Target, an endonuclease/exonuclease/phosphatase domain-containing protein from Sander lucioperca: MWPGTKIADGTRFVRVQLVYKDDKGRVLIIDCEYNDCSLRILNIYAPNVDTERKIFFKSLHKWYSGNMLFFGDFNVAQTPNDLSMNNIFKGDVSRNELKELMRKNNLCDVWRTTYPKQRTFSRRQMVLQVLKQSRIDLCLVST

Starting design, a 69-residue minibinder: MDIFDAFLAAFPPVFPKASPEPRKKLKKKWEEFRKLREEIKKKGKPFSKEQMEKLAEKLIEFLKSLSKN

Here is the predicted structure of the unmutated complex.
Amino acid sequence: MWPGTKIADGTRFVRVQLVYKDDKGRVLIIDCEYNDCSLRILNIYAPNVDTERKIFFKSLHKWYSGNMLFFGDFNVAQTPNDLSMNNIFKGDVSRNELKELMRKNNLCDVWRTTYPKQRTFSRRQMVLQVLKQSRIDLCLVST
Amino acid sequence: MDIFDAFLAAFPPVFPKASPEPRKKLKKKWEEFRKLREEIKKKGKPFSKEQMEKLAEKLIEFLKSLSKN
Repeated sequence: MWPGTKIADGTRFVRVQLVYKDDKGRVLIIDCEYNDCSLRILNIYAPNVDTERKIFFKSLHKWYSGNMLFFGDFNVAQTPNDLSMNNIFKGDVSRNELKELMRKNNLCDVWRTTYPKQRTFSRRQMVLQVLKQSRIDLCLVST
Repeated sequence: MDIFDAFLAAFPPVFPKASPEPRKKLKKKWEEFRKLREEIKKKGKPFSKEQMEKLAEKLIEFLKSLSKN
């Protein structure tokens, strides 16, 4: 985990500042300091269409900062374990781009790191009266 | 575990001795942000400038609630 996660005196966020918001409600970026470390927090609402989502993830590299936390709706499942059993793990052109974003920004999925094998879902859909579930709401943090 | 729990896990325990009132207040601020975000997602339209400012305001309020003042 990033240096700010070490045990410290306080749980203080200071110099909390909005840095960026887009015109489509897909990105909010806040800079702050936590435990004397700079931290960039991004709230994400990724596009529904996988080709648009690939471009969207590519666009996020420009916001790189040493210590980062991304959270929100990424609209793509990372692994078959992130889908209910009746939900097919199909191709999505944005998935590798999300992996590349995580690799280049040294991010890990907090929930999956904590529970490597557990199936838990954040979205439920009824498709032709069949319940399909997926985990697409993520919290990613610097390692 | 939901996103709120994952978010808190990214930081040292905010209240390691588990006072229920500070955590309840923090969850309330989180829910204000989350509900506004969900309302906008449900409509499927880009946010107005005013809606984006309010959403950012709610996130900042949540983050400040993580700090003891």

The site centers on hydrophobic strand residues of the target, including Leu28, Ile30, Ile41, Leu69 and Phe71, which face the binder's three helices. Target Val110 and Trp111 lie by the first helix, and target Asn43 and Asp73 by the second. All structures and outcomes here are computed predictions, and none has been measured. Each variant is built on the baseline, the best design up to that point.

Against the starting design, the alanine 9 to methionine variant wins on predicted affinity. In the first helix, alanine only grazes the target, whereas methionine lies against target Val110, Trp111, Thr114 and Tyr115. The longer, flexible side chain probably covers nonpolar surface that a methyl group cannot reach. Met9 enters the baseline.

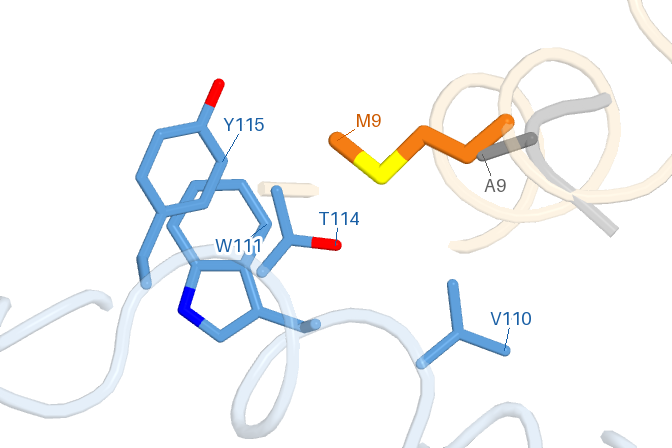
Alanine 9 to methionine beside target Val110, Trp111, Thr114 and Tyr115, with the old side chain gray, the new one orange and target residues blue. The close-ups each come from a single predicted structure, whose polar contacts are dashed; the text goes by what most predictions agree on, which may be fewer bonds.

The binder bearing phenylalanine 7 to methionine, phenylalanine 11 to tryptophan and serine 67 to aspartate is predicted to fall far short of the baseline. Met7 keeps target Phe71 but loses Leu69. Trp11, in the loop after the first helix, keeps target Phe13 but loses Tyr34, Leu39 and Leu69, suggesting that the larger ring fits poorly. Asp67 lacks serine's hydrogen bonds to the backbone of target Arg12 and Phe13. Any of these losses could contribute.

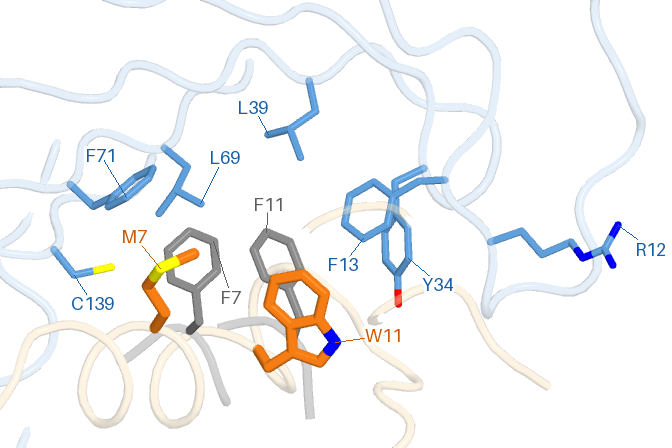
Phenylalanine 11 to tryptophan and phenylalanine 7 to methionine, with target Phe13, Tyr34, Leu39, Leu69 and Phe71.

With leucine 63 changed to arginine, the modelled complex weakens sharply. The third-helix leucine rests against target Phe13 and Ile41, but the variant cannot be placed reliably, so its contacts are unknown. Burying a charge among these nonpolar residues is a likely penalty.

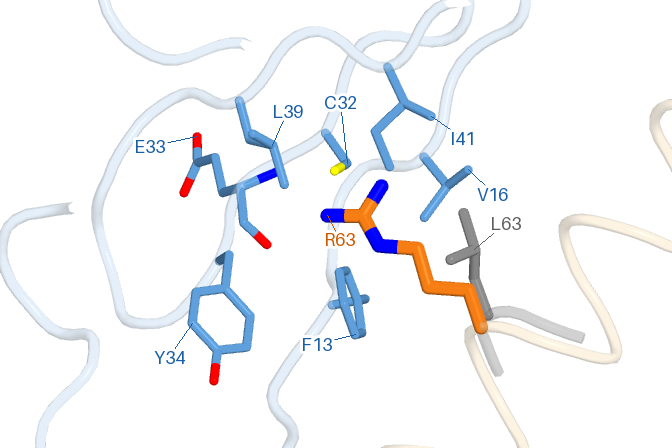
Leucine 63 to arginine, with the variant overlaid on the earlier pose near target Phe13, Val16, Leu39 and Ile41.

For the variant with methionine 1 to asparagine and lysine 49 to glutamine, predicted binding is about the same. The binder's first residue trades target Trp111 for Arg135, and Gln49 hydrogen bonds to target Lys21, which lysine scarcely reaches. Gains and losses may cancel, and neither change is kept.

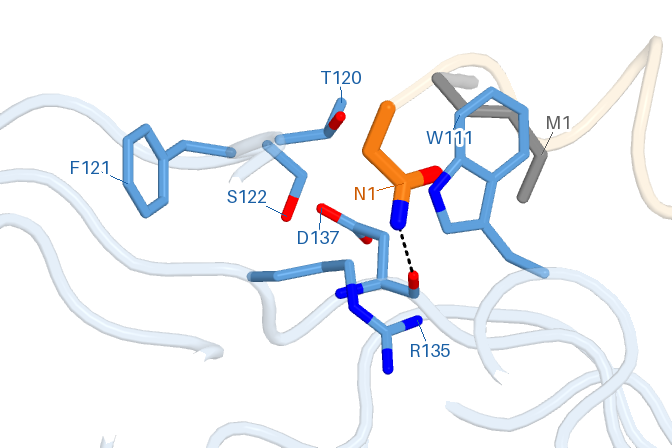
Methionine 1 to asparagine near target Trp111 and Arg135.

Changing arginine 37 to serine, glutamate 53 to arginine and leucine 66 to arginine gives a large loss in predicted affinity. No dependable pose emerges. In the baseline, Arg37 reaches from the second helix to hydrogen bond with target Asn43 and the Gly25 backbone, a span probably too long for serine. The new arginines replace an acid beside target Lys21 and a nonpolar group against target Phe13, so each is also suspect.

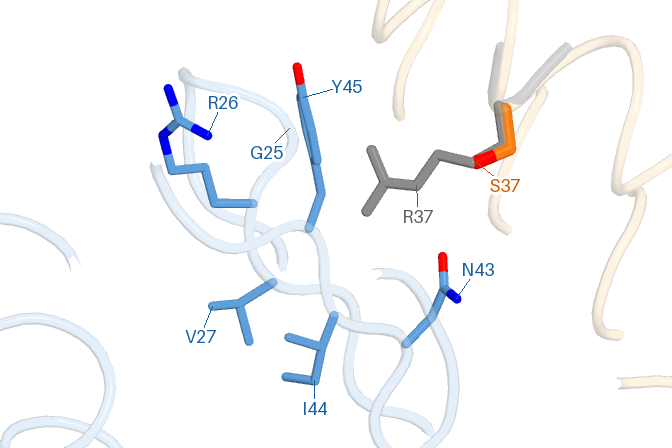
Arginine 37 to serine near target Gly25, Asn43 and Tyr45.

Against the baseline, the variant with phenylalanine 33 to isoleucine and arginine 37 to histidine loses heavily on predicted affinity. Phe33 meets target Asn43 and Phe71, while isoleucine makes no lasting contact. His37 still hydrogen bonds to target Asn43 but not to the Gly25 backbone. Both second-helix replacements appear too short, though their effects are not separated.

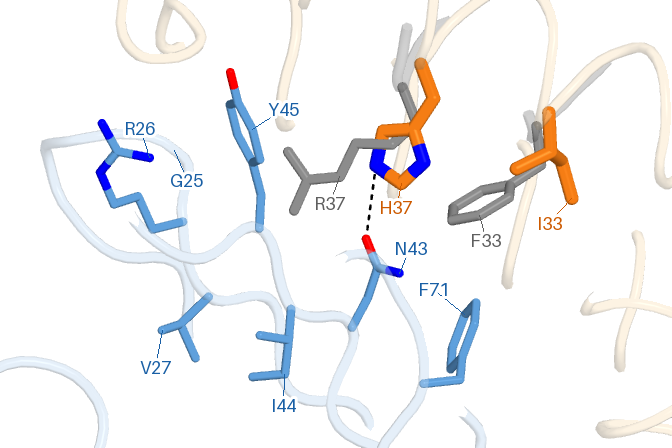
Arginine 37 to histidine and phenylalanine 33 to isoleucine, with target Gly25, Asn43 and Phe71.

The binder bearing alanine 56 to glutamate underperforms the baseline in the prediction. This third-helix alanine sits against target Leu18 and Leu28. Glutamate keeps Leu18 and forms a salt bridge with target Lys21, but loses Leu28. The ion pair apparently does not repay placing a larger, charged group beside the leucines.

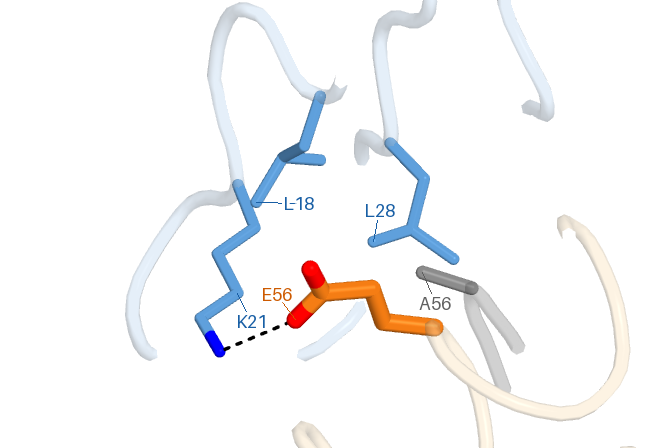
Alanine 56 to glutamate near target Leu18, Lys21 and Leu28.

With phenylalanine 33 changed to tryptophan and isoleucine 60 to methionine, the modelled complex weakens. Trp33 retains target Asn43 and Phe71, and Met60 adds target Gln17 and Leu18 to Val16 and Ile30. However, binder Arg37 loses its hydrogen bond to target Gly25, so the added bulk may disturb neighboring interactions.

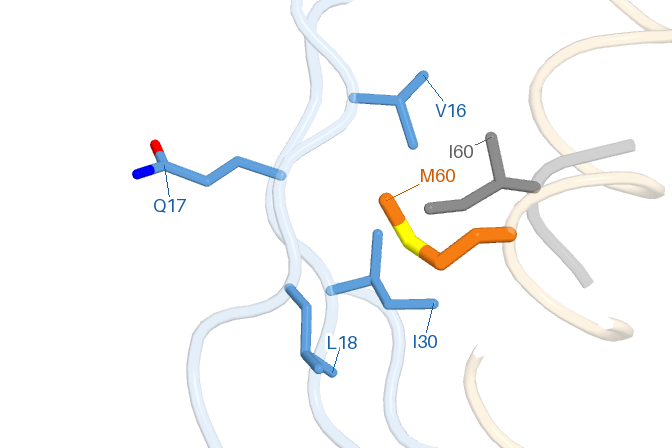
Isoleucine 60 to methionine near target Val16, Gln17, Leu18 and Ile30.

For the variant with phenylalanine 47 to isoleucine, glutamate 53 to isoleucine and leucine 59 to phenylalanine, the interface is expected to bind much as before. Ile47, in the loop before the third helix, keeps target Gly25 but loses Asp23 and Lys24. Ile53 still meets target Lys21, and Phe59 adds target Ile41 to Ile30 and Phe71. A ring seems to be tolerated at binder position 59, but the baseline stands.

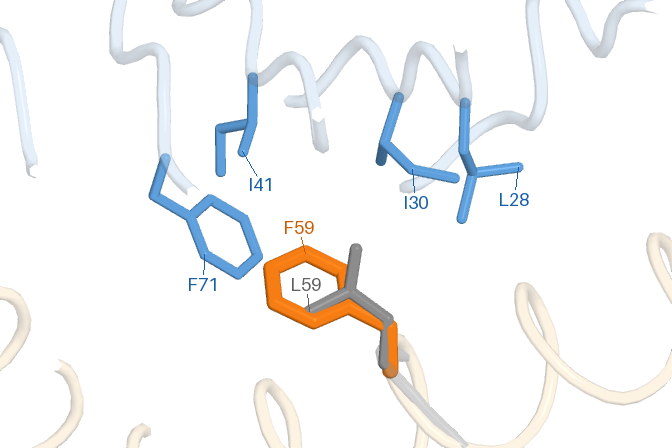
Leucine 59 to phenylalanine near target Leu28, Ile30, Ile41 and Phe71.

Changing alanine 6 to leucine and asparagine 69 to valine gives a gain in predicted affinity. Leu6 keeps alanine's contact with target Cys139 and extends to Trp111, while neither terminal residue at binder position 69 touches the target consistently. Extra hydrophobic coverage by the first helix is the likelier cause, although it is not tested alone. Both changes join the baseline.

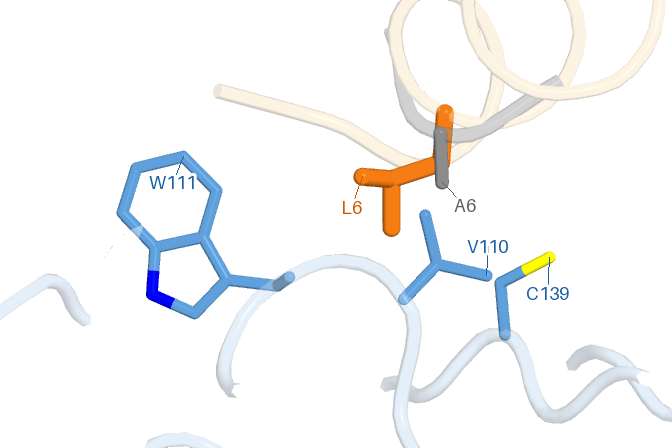
Alanine 6 to leucine near target Val110, Trp111 and Cys139.

Against this new baseline, the phenylalanine 33 to aspartate variant loses on predicted affinity. Aspartate gives up the contacts with target Asn43 and Phe71, and the binder shifts. Binder Trp30 also leaves target Phe71, and binder Arg37 loses its bond to target Gly25. The phenyl ring may therefore help seat the second helix.

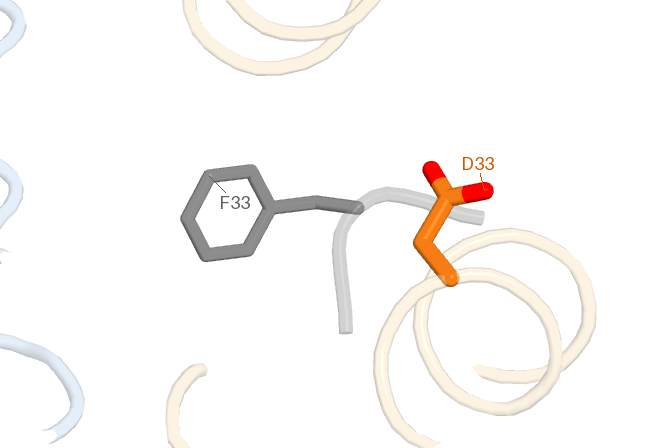
Phenylalanine 33 to aspartate, with the old binder overlaid on the new pose and no target residue close enough to draw.

The binder bearing alanine 10 to glycine is predicted to perform far below the baseline. Alanine lies against target Trp2 and forms a backbone hydrogen bond to it, whereas glycine only skims target Trp2, Leu69 and Val141. Removing the methyl group probably both reduces packing and loosens the first helix.

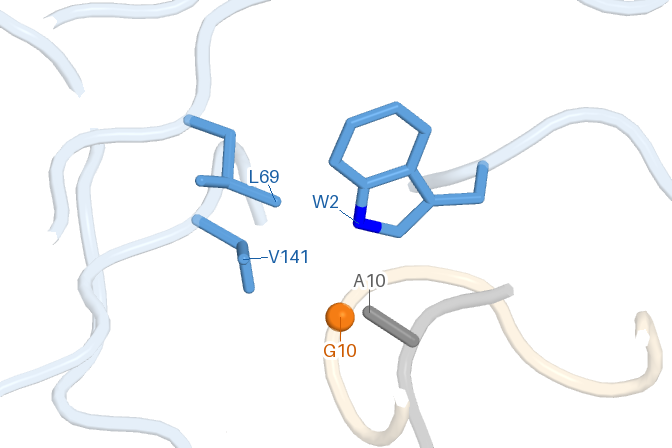
Alanine 10 to glycine near target Trp2, Leu69 and Val141.

With valine 14 changed to leucine, the modelled complex is about as strong as before. The longer loop residue reaches target Arg12, where valine has no regular partner. This peripheral contact seems to add little, and the change is set aside.

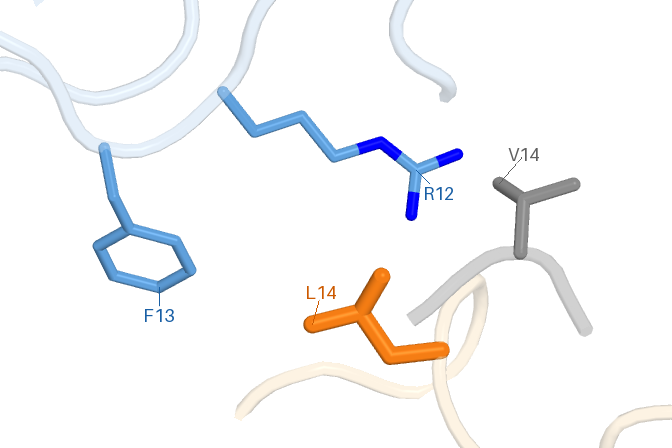
Valine 14 to leucine near target Arg12 and Phe13, with the old binder overlaid on the new pose.

For the leucine 59 to valine variant, predicted binding is much worse. Valine keeps target Ile30 and picks up Leu28 but loses Phe71, and binder Ile60 loses target Ile30. Given the earlier tolerance of phenylalanine, this position appears to need a larger hydrophobic group. Valine's lower helix propensity may also contribute.

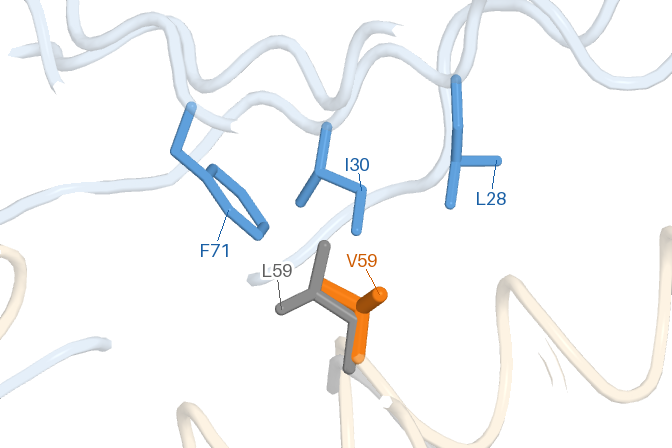
Leucine 59 to valine near target Leu28, Ile30 and Phe71.

Changing methionine 9 to histidine and phenylalanine 47 to leucine gives a large loss in predicted affinity. His9 keeps target Val110 but loses Thr114, and Leu47 keeps target Lys24 and Gly25 but loses Asp23. Since methionine helped alone and isoleucine at position 47 was tolerated in combination, the polar histidine is the more likely cause, though this is unproven.

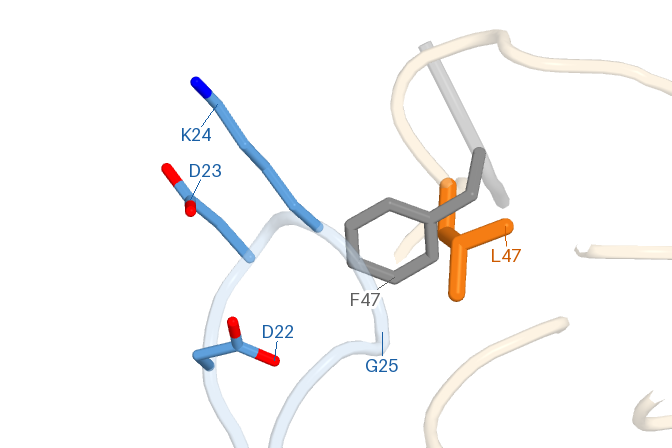
Phenylalanine 47 to leucine beside the target loop from Asp22 to Gly25.

Against the baseline, the variant with valine 14 to leucine, phenylalanine 47 to proline and methionine 52 to arginine wins on predicted affinity. Leu14 only brushes target Phe13 and Tyr34, and Pro47 keeps just Lys24 of the target loop. Arg52 retains target Lys21 and exchanges Gly25 and Leu28 for Asp23. Arginine may complement that acidic residue, and proline may stiffen the binder loop. Leu14 was neutral alone, which points to these two without separating them. All three are carried forward.

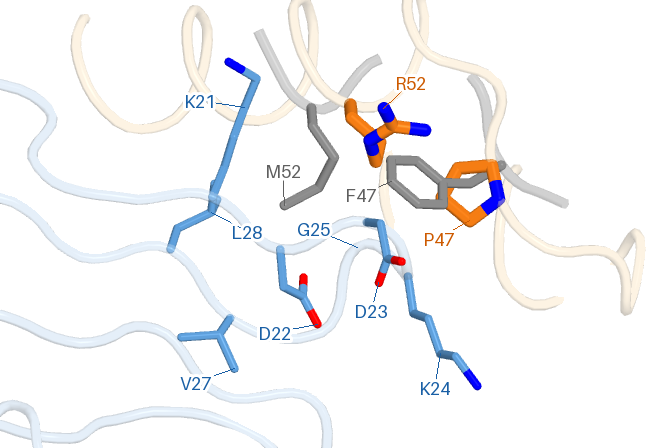
Methionine 52 to arginine and phenylalanine 47 to proline, with target Lys21, Asp23, Lys24, Gly25 and Leu28.

The binder bearing arginine 37 to valine is predicted to trail the updated baseline by a wide margin. Valine loses the hydrogen bonds to target Gly25 and Asn43 and the contact with Tyr45. This isolated change, consistent with the serine and histidine variants, suggests that arginine's reach and hydrogen-bond donors both matter.

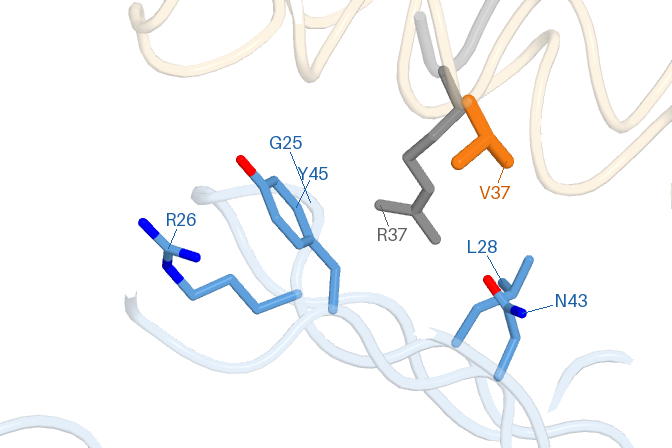
Arginine 37 to valine near target Gly25, Asn43 and Tyr45.

With proline 13 changed to lysine, arginine 52 to alanine and serine 65 to alanine, the modelled complex weakens greatly. Binder Pro13 lies along target Thr5, Lys6 and Ile7, whereas lysine only grazes target Tyr34. Ala52 keeps target Lys21 but loses Asp23, and position 65 stays clear of the target. Losing either the rigid proline or the arginine could explain the result.

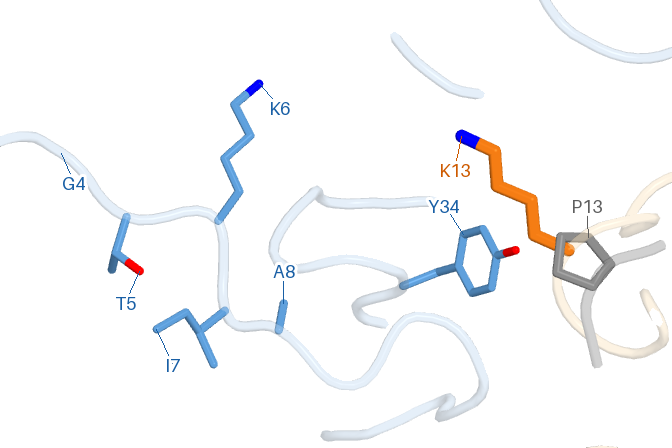
Proline 13 to lysine near target Thr5, Lys6, Ile7 and Tyr34.

For the lysine 45 to glycine variant, predicted binding is essentially unchanged. Neither loop residue engages the target in a sustained way, which fits the lack of effect. The change is not adopted.

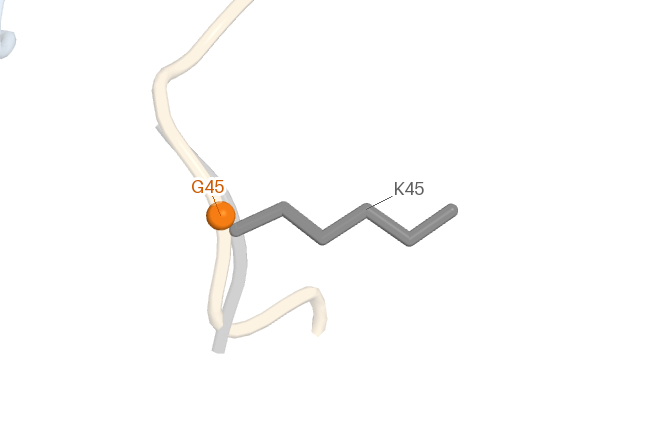
Lysine 45 to glycine, with no target residue close enough to draw.

The best design overall carries Leu6, Met9, Leu14, Pro47, Arg52 and Val69. It is predicted to bind far better than the starting design, and its interface is modelled with confidence.

Final design: MDIFDLFLMAFPPLFPKASPEPRKKLKKKWEEFRKLREEIKKKGKPPSKEQREKLAEKLIEFLKSLSKV

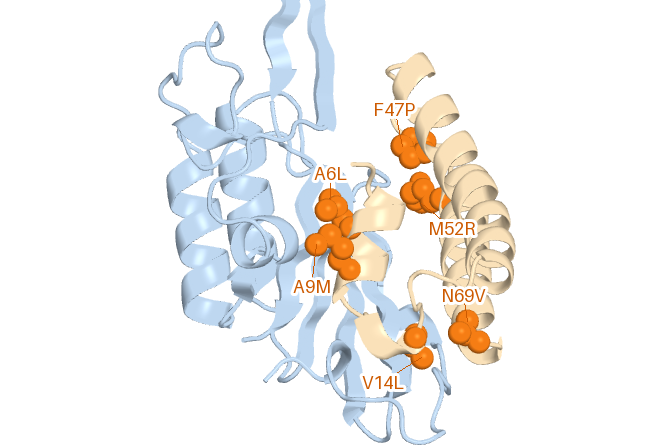
The final complex, with the target pale blue, the binder pale orange and side chains that differ from the start as orange spheres.

The predictions favor a largely hydrophobic interface with a well-placed polar anchor. On the first helix, they prefer methionine at binder position 9 and probably leucine at 6, covering the area around target Trp111, with Ala10 against target Trp2. Binder Phe7, Phe11 and Pro13 also appear worth keeping, although they were changed only in combination. Across the target's strands, the preferred binder residues are phenylalanine at 33, a small uncharged residue at 56, a nonpolar group of at least leucine's size at 59, and leucine at 63. The anchor is binder Arg37, bonded to target Asn43 and the Gly25 backbone, while binder Pro47 and Arg52 are favored together beside target Lys21 to Lys24.

The predictions disfavor charges at binder positions 33, 56 and 63, and smaller side chains at 10, 37 and 59. Added contacts do not by themselves bring a predicted gain, and even a new salt bridge can accompany a loss when it intrudes on the hydrophobic surface.